Scientist: Our starting design is a nanobody against a lipocalin-like protein from Sphingobacterium.

The target is: MNLYRLIILVFSVLLLSSHAQQNPIHKKWKLVAEEITYFNFDNTRYEESRDRLDSIKNETVLFLPNGSFKSSDGDGSYKIIKDSVHLFLNGSTVSLKYELKNSKLVMERHIKESRFIIRSKLYLE

The nanobody is: QLQLVESGGGLVQAGGSMRLSCAASRNIVGLYMGWHRQAPGKQRELVAKIKDGDTDYADSVKGRFTISRDNTKNTVYLQMNSLKVEDTAVYYCAASRFENSYFYWGQGTQVTVSS

How does it sit?

Colleague: The structures and outcomes I describe are computed predictions, unverified by experiment. Numbering is sequential along each chain, with no antibody scheme. In CDR3, F98 nestles among target F69, L87, L89 and V94, R97 forms salt bridges with target E59 and D73, and Y104 hydrogen-bonds to that same D73. CDR1 lies across target I36 and I118. CDR2 brings like charges together, with K51 near target R109 and D52 near target E113.

Scientist: Compare the V29L, Y104M variant with the start: which binds more tightly?

Colleague: The start is predicted to. Its V29 touches target I36 and I118, and methionine cannot reproduce Y104's hydrogen bond. The variant has no reliable pose, and either replacement could be responsible.

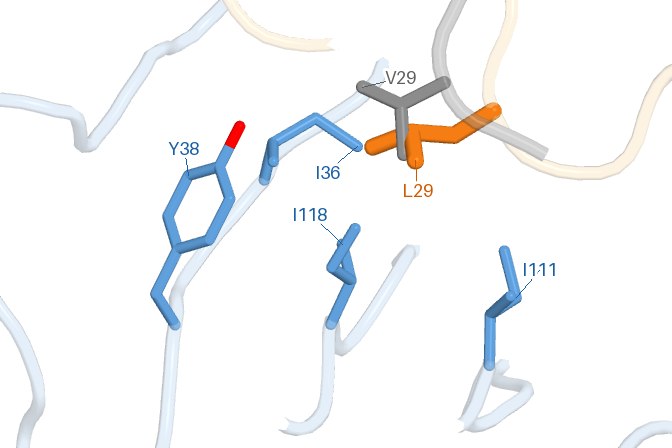
V29L beside target I36, Y38, I111 and I118, with the old side chain gray, the new one orange and the target's residues blue. Dashes in these pictures mark polar contacts in a single prediction; only those that persist from model to model count as bonds in the text.

Scientist: Does binding survive F103P intact?

Colleague: Yes, and it is predicted to improve, making this the running best. Proline keeps this CDR3 position against target D73 but leaves G74. Binder Q1 gains contact with target N58, while S101 loses its hydrogen bond to target N90. The contacts hardly explain the gain; proline may stiffen the loop usefully.

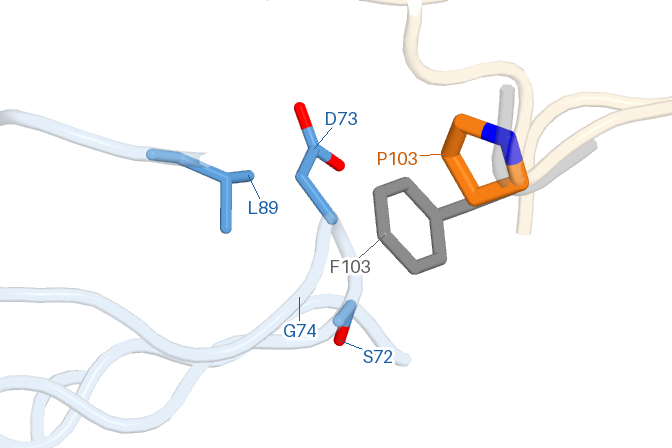
F103P beside target S72, D73, G74 and L89.

Scientist: Can you tell me whether E99Q improves or worsens binding?

Colleague: It worsens predicted binding. In CDR3, E99 makes a backbone hydrogen bond to target S92. Glutamine could do likewise, yet the variant cannot be placed confidently, so that contact offers no explanation.

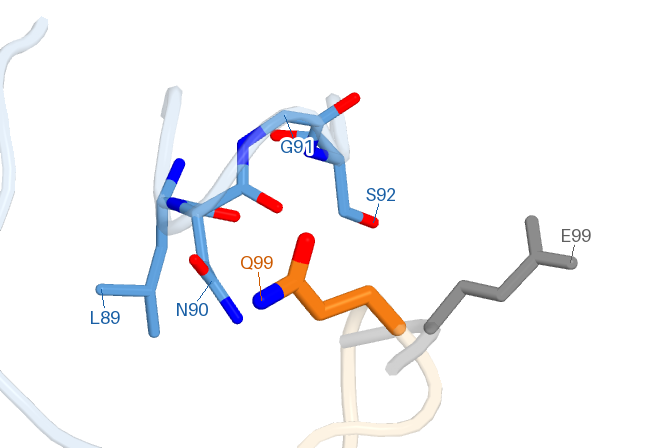
E99Q laid onto the earlier pose, near target L89, N90, G91 and S92.

Scientist: Which binds more tightly, Y104E or the running best?

Colleague: The running best, by prediction. Tyrosine rests against target D73 and hydrogen-bonds to it, whereas glutamate only grazes target S72. An acid probably sits poorly beside that aspartate.

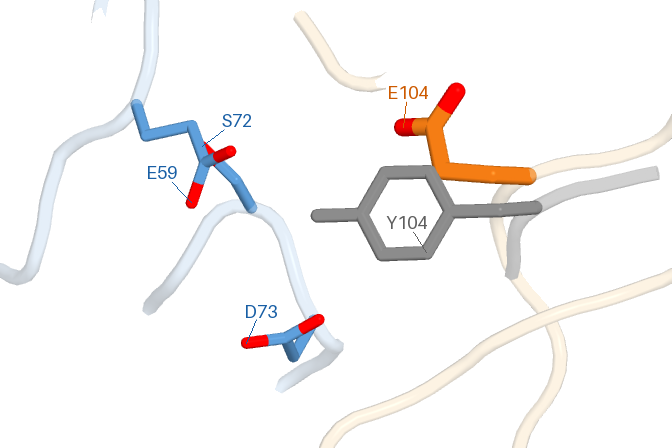
Y104E beside target E59, S72 and D73.

Scientist: Does binding survive R26L with N27H?

Colleague: No, it is expected to weaken. In CDR1, leucine touches target D54 but gives up arginine's salt bridge to target E59. Histidine keeps asparagine's hydrogen bond to target E34 but loses those to D54. Either loss could matter.

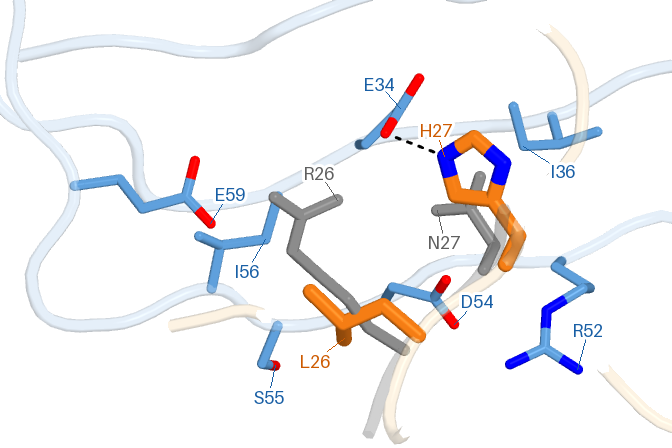
R26L and N27H among target E34, I36, D54, I56 and E59.

Scientist: Do G30F, L31Y and E99Q together improve or worsen binding?

Colleague: They greatly improve predicted binding, and all three enter the running best. Where glycine offered almost nothing, F30 in CDR1 lies against target I36, R109, H110, I111, I118, R119 and S120. Binder position 31 makes no steady contact before or after, and Q99 keeps the backbone bond to target S92. Burying the ring is the likeliest reason, though this round cannot isolate it.

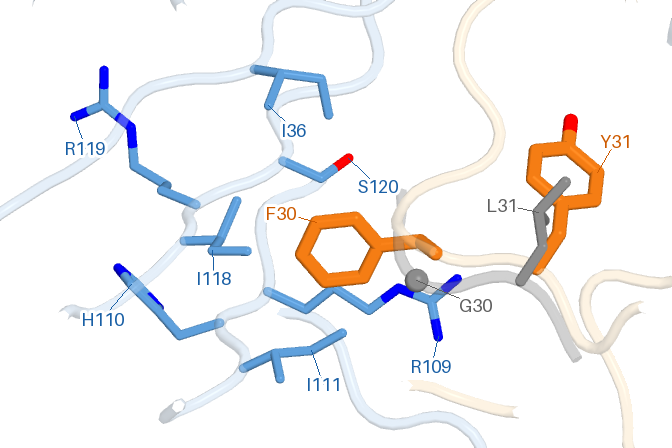
G30F and L31Y with target I36, R109, I111, I118 and S120.

Scientist: Compare the R97K, F98Y, P103N variant with the running best: which binds more tightly?

Colleague: The running best, by a large predicted margin. The variant finds no dependable pose. Lysine may not span target E59 and D73 as arginine does, tyrosine brings a hydroxyl to F98's greasy site, and asparagine removes proline's rigidity. Their effects cannot be separated.

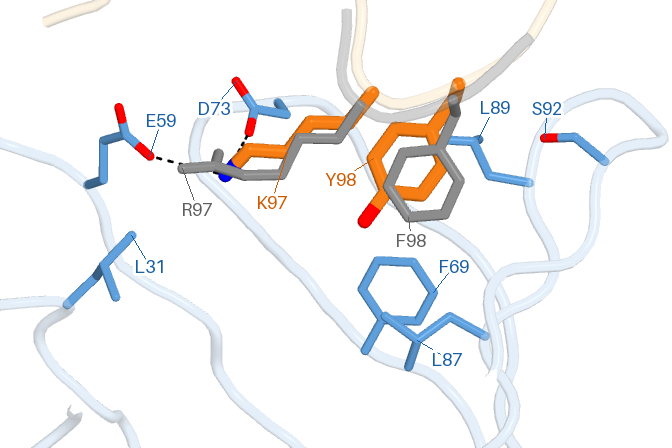
R97K and F98Y among target E59, F69, D73, L87 and L89.

Scientist: Does binding survive F30A intact?

Colleague: No, modelled binding weakens. Alanine keeps the backbone hydrogen bond to target R109 but loses the ring's broad packing. New salt bridges elsewhere do not make up the difference, suggesting that the ring itself matters.

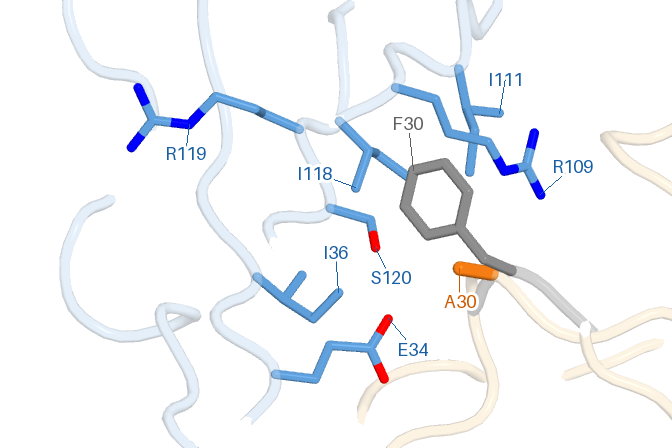
F30A beside target I36, R109, I111, I118 and S120.

Scientist: Does K51F with D52S improve or worsen binding?

Colleague: The pair improves it in the prediction and joins the running best. In CDR2, F51 settles against target I111, which lysine only brushed. S52 hydrogen-bonds to target E113, where aspartate placed a like charge. Better packing and less repulsion may both contribute.

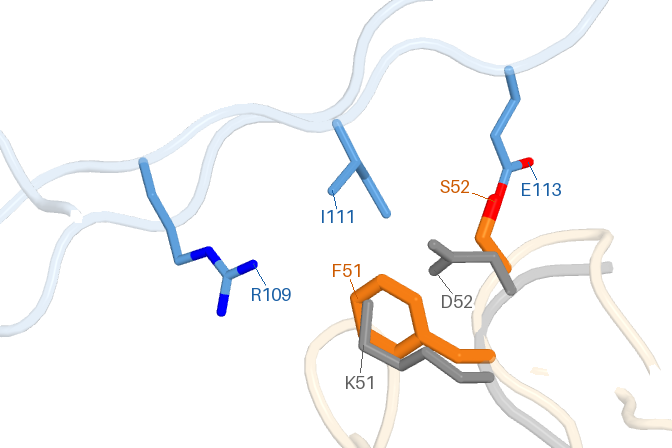
K51F and D52S beside target R109, I111 and E113.

Scientist: Which binds more tightly, the N27H, F98G, Y104A variant or the running best?

Colleague: The running best is predicted to, by far. The variant's placement is uncertain. Glycine removes the ring from the target's hydrophobic patch around F69, alanine cannot supply tyrosine's bond to target D73, and histidine may disturb N27's bonds to target D54.

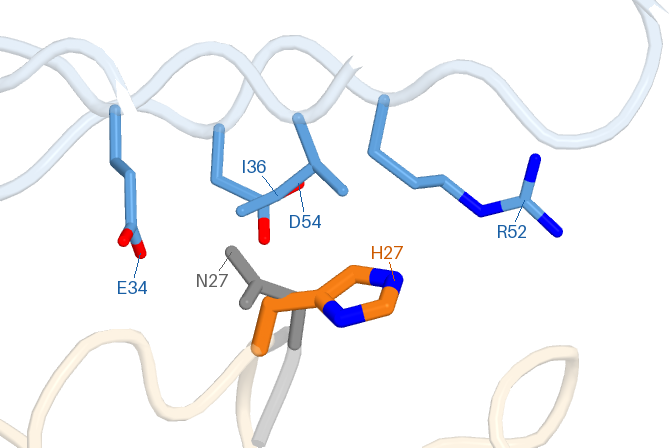
N27H laid onto the earlier pose, near target E34, I36, R52 and D54.

Scientist: Does binding survive N27Y, F98G and Y104F together?

Colleague: No, predicted binding falls sharply, again without a trustworthy pose. F104 retains a ring but lacks the hydroxyl for target D73, and Y27 may be too bulky for asparagine's polar site. F98G, shared with the previous round, is a suspect, though not an isolated one.

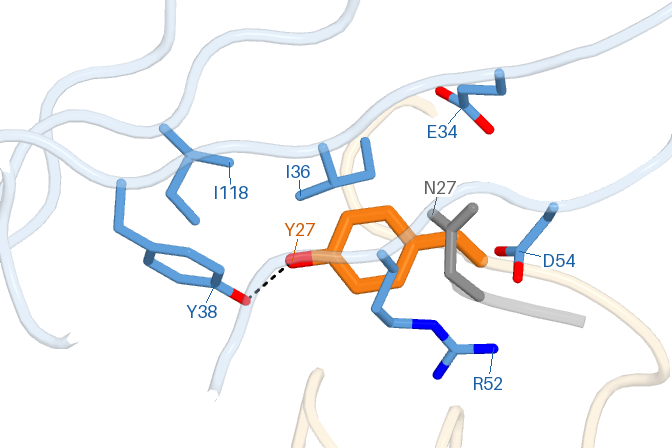
N27Y among target E34, I36, Y38, R52 and D54.

Scientist: Can you tell me whether S52D with P103F improves or worsens binding?

Colleague: It worsens computed binding greatly. Aspartate trades the hydrogen bond to target E113 for a like-charge encounter. F103 still touches target D73, so any cost there may lie in loop shape.

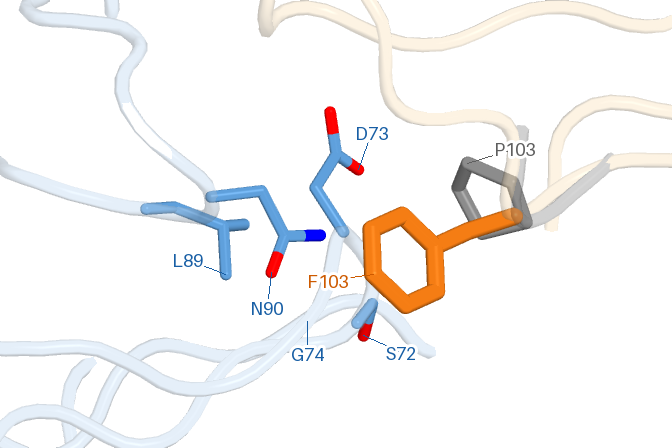
P103F beside target S72, D73, G74, L89 and N90.

Scientist: Compare F30A plus P103F with the running best: which binds more tightly?

Colleague: The running best is expected to. Alanine only skims the surface that F30 covered, and binder N27 loses its hydrogen bonds to target E34 and D54. F103 adds contact with target G74, apparently without compensating.

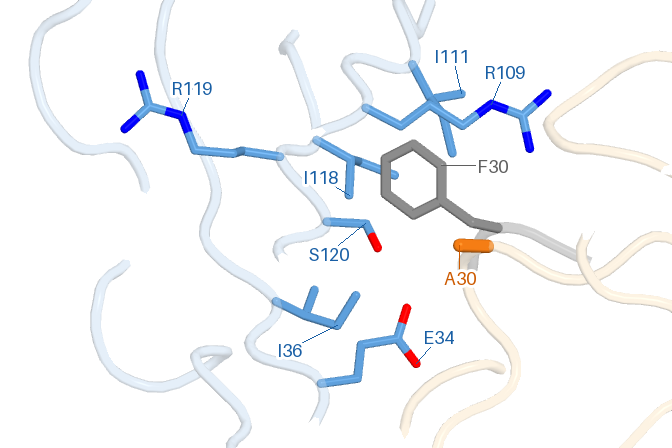
F30A among target E34, I36, R109, I111 and S120.

Scientist: Does binding survive F51I, Q99W and Y104R intact?

Colleague: No, it is predicted to weaken greatly, and the pose shifts. I51 loses hold of target I111, and W99 lacks the backbone bond to target S92. R104 does form a salt bridge with target D73, but one attractive pair does not rescue this combination.

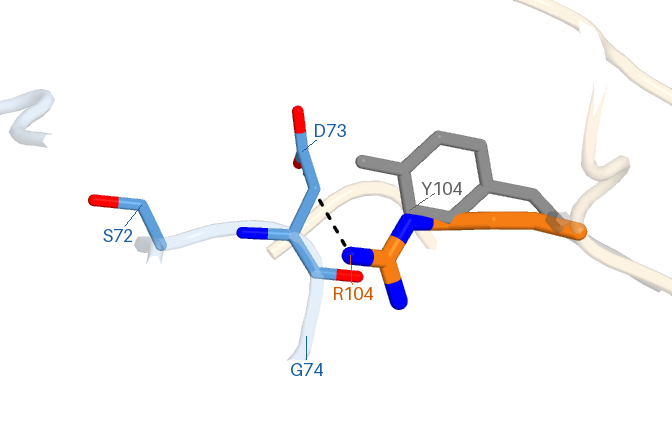
Y104R near target S72, D73 and G74, with the old binder laid onto the new pose.

Scientist: Does F30G improve or worsen binding?

Colleague: It worsens modelled binding. Glycine scarcely reaches target E34 and S120, and binder N27 loses contact with target E34 and I36. Since Y31 and Q99 remain, this supports a contribution from F30 to the earlier gain.

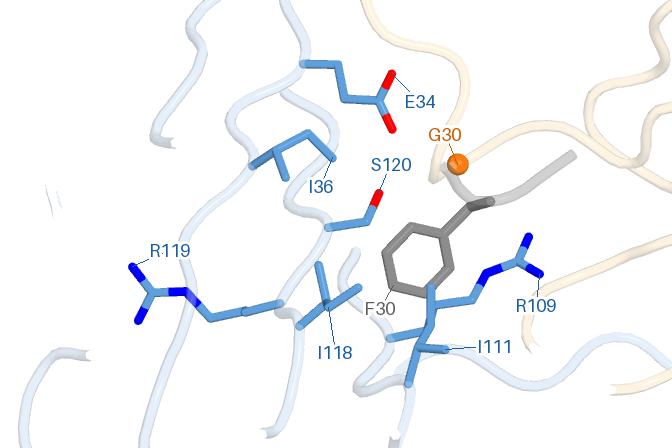
F30G beside target E34, I36, I111, I118 and S120.

Scientist: Which binds more tightly, R97Q or the running best?

Colleague: The prediction favors the running best. Glutamine hydrogen-bonds to target D73 and R109, but the salt bridges to target E59 and D73 are gone. This acidic pair seems to prefer a positive partner.

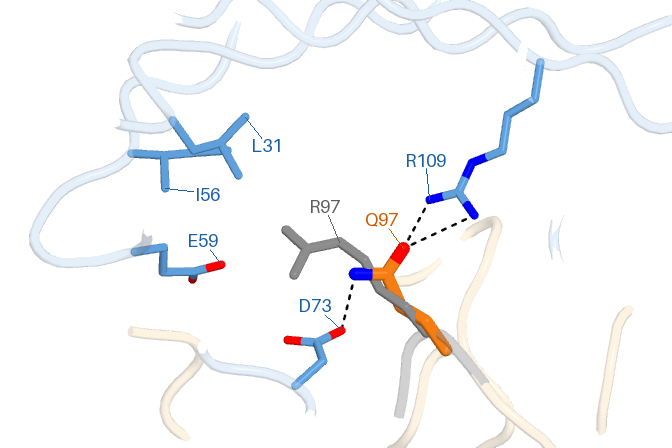
R97Q among target L31, I56, E59, D73 and R109.

Scientist: Does binding survive F51K, S52G and P103F together?

Colleague: No, it is expected to weaken. CDR2 loses both its packing against target I111 and its hydrogen bond to target E113. F103 reaches target D73, G74 and L89, so wider contact at one position need not mean a better design.

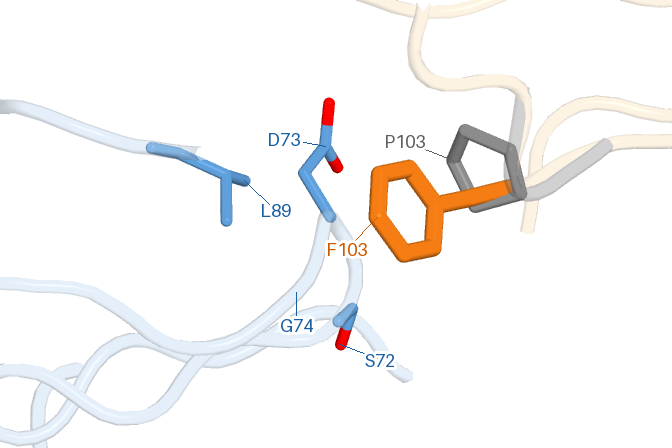
P103F beside target S72, D73, G74 and L89.

Scientist: Which design is best overall?

Colleague: The one carrying G30F, L31Y, K51F, D52S, E99Q and F103P. It is predicted to bind far better than the start, with a confidently modelled interface.

Its sequence is: QLQLVESGGGLVQAGGSMRLSCAASRNIVFYYMGWHRQAPGKQRELVAKIFSGDTDYADSVKGRFTISRDNTKNTVYLQMNSLKVEDTAVYYCAASRFQNSYPYWGQGTQVTVSS

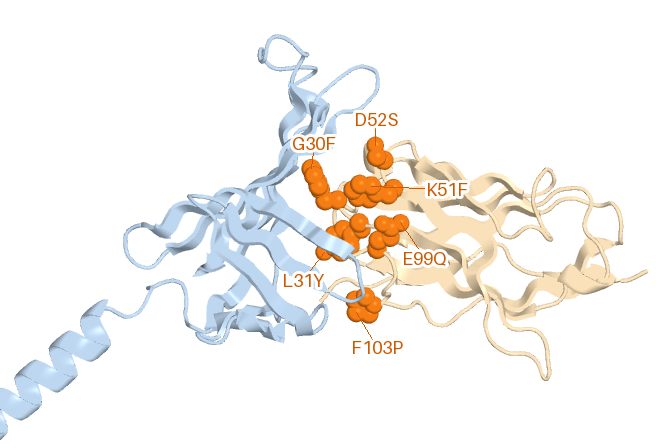
The whole final complex, with the target pale blue, the binder pale orange and side chains that differ from the start as orange spheres.

Scientist: So what does this target want from a binder?

Colleague: The predictions favor aromatic rings on its hydrophobic patches: F30 against target I36, I111 and I118, F98 among target F69, L87, L89 and V94, and F51 on target I111. Of these, only F30 has support from single replacements.

Around the rings, they favor partners for the target's acids: positive R97 for E59 and D73, R26 for E59, and hydrogen-bond donors in N27 for E34 and D54, S52 for E113, and Y104 for D73. Proline is preferred to phenylalanine at binder position 103. Y31 and Q99 come along without demonstrated benefit, and E99Q alone is unfavorable.

The predictions argue against shrinking the binder's rings, neutralizing its R97, or placing acids beside target D73 and E113.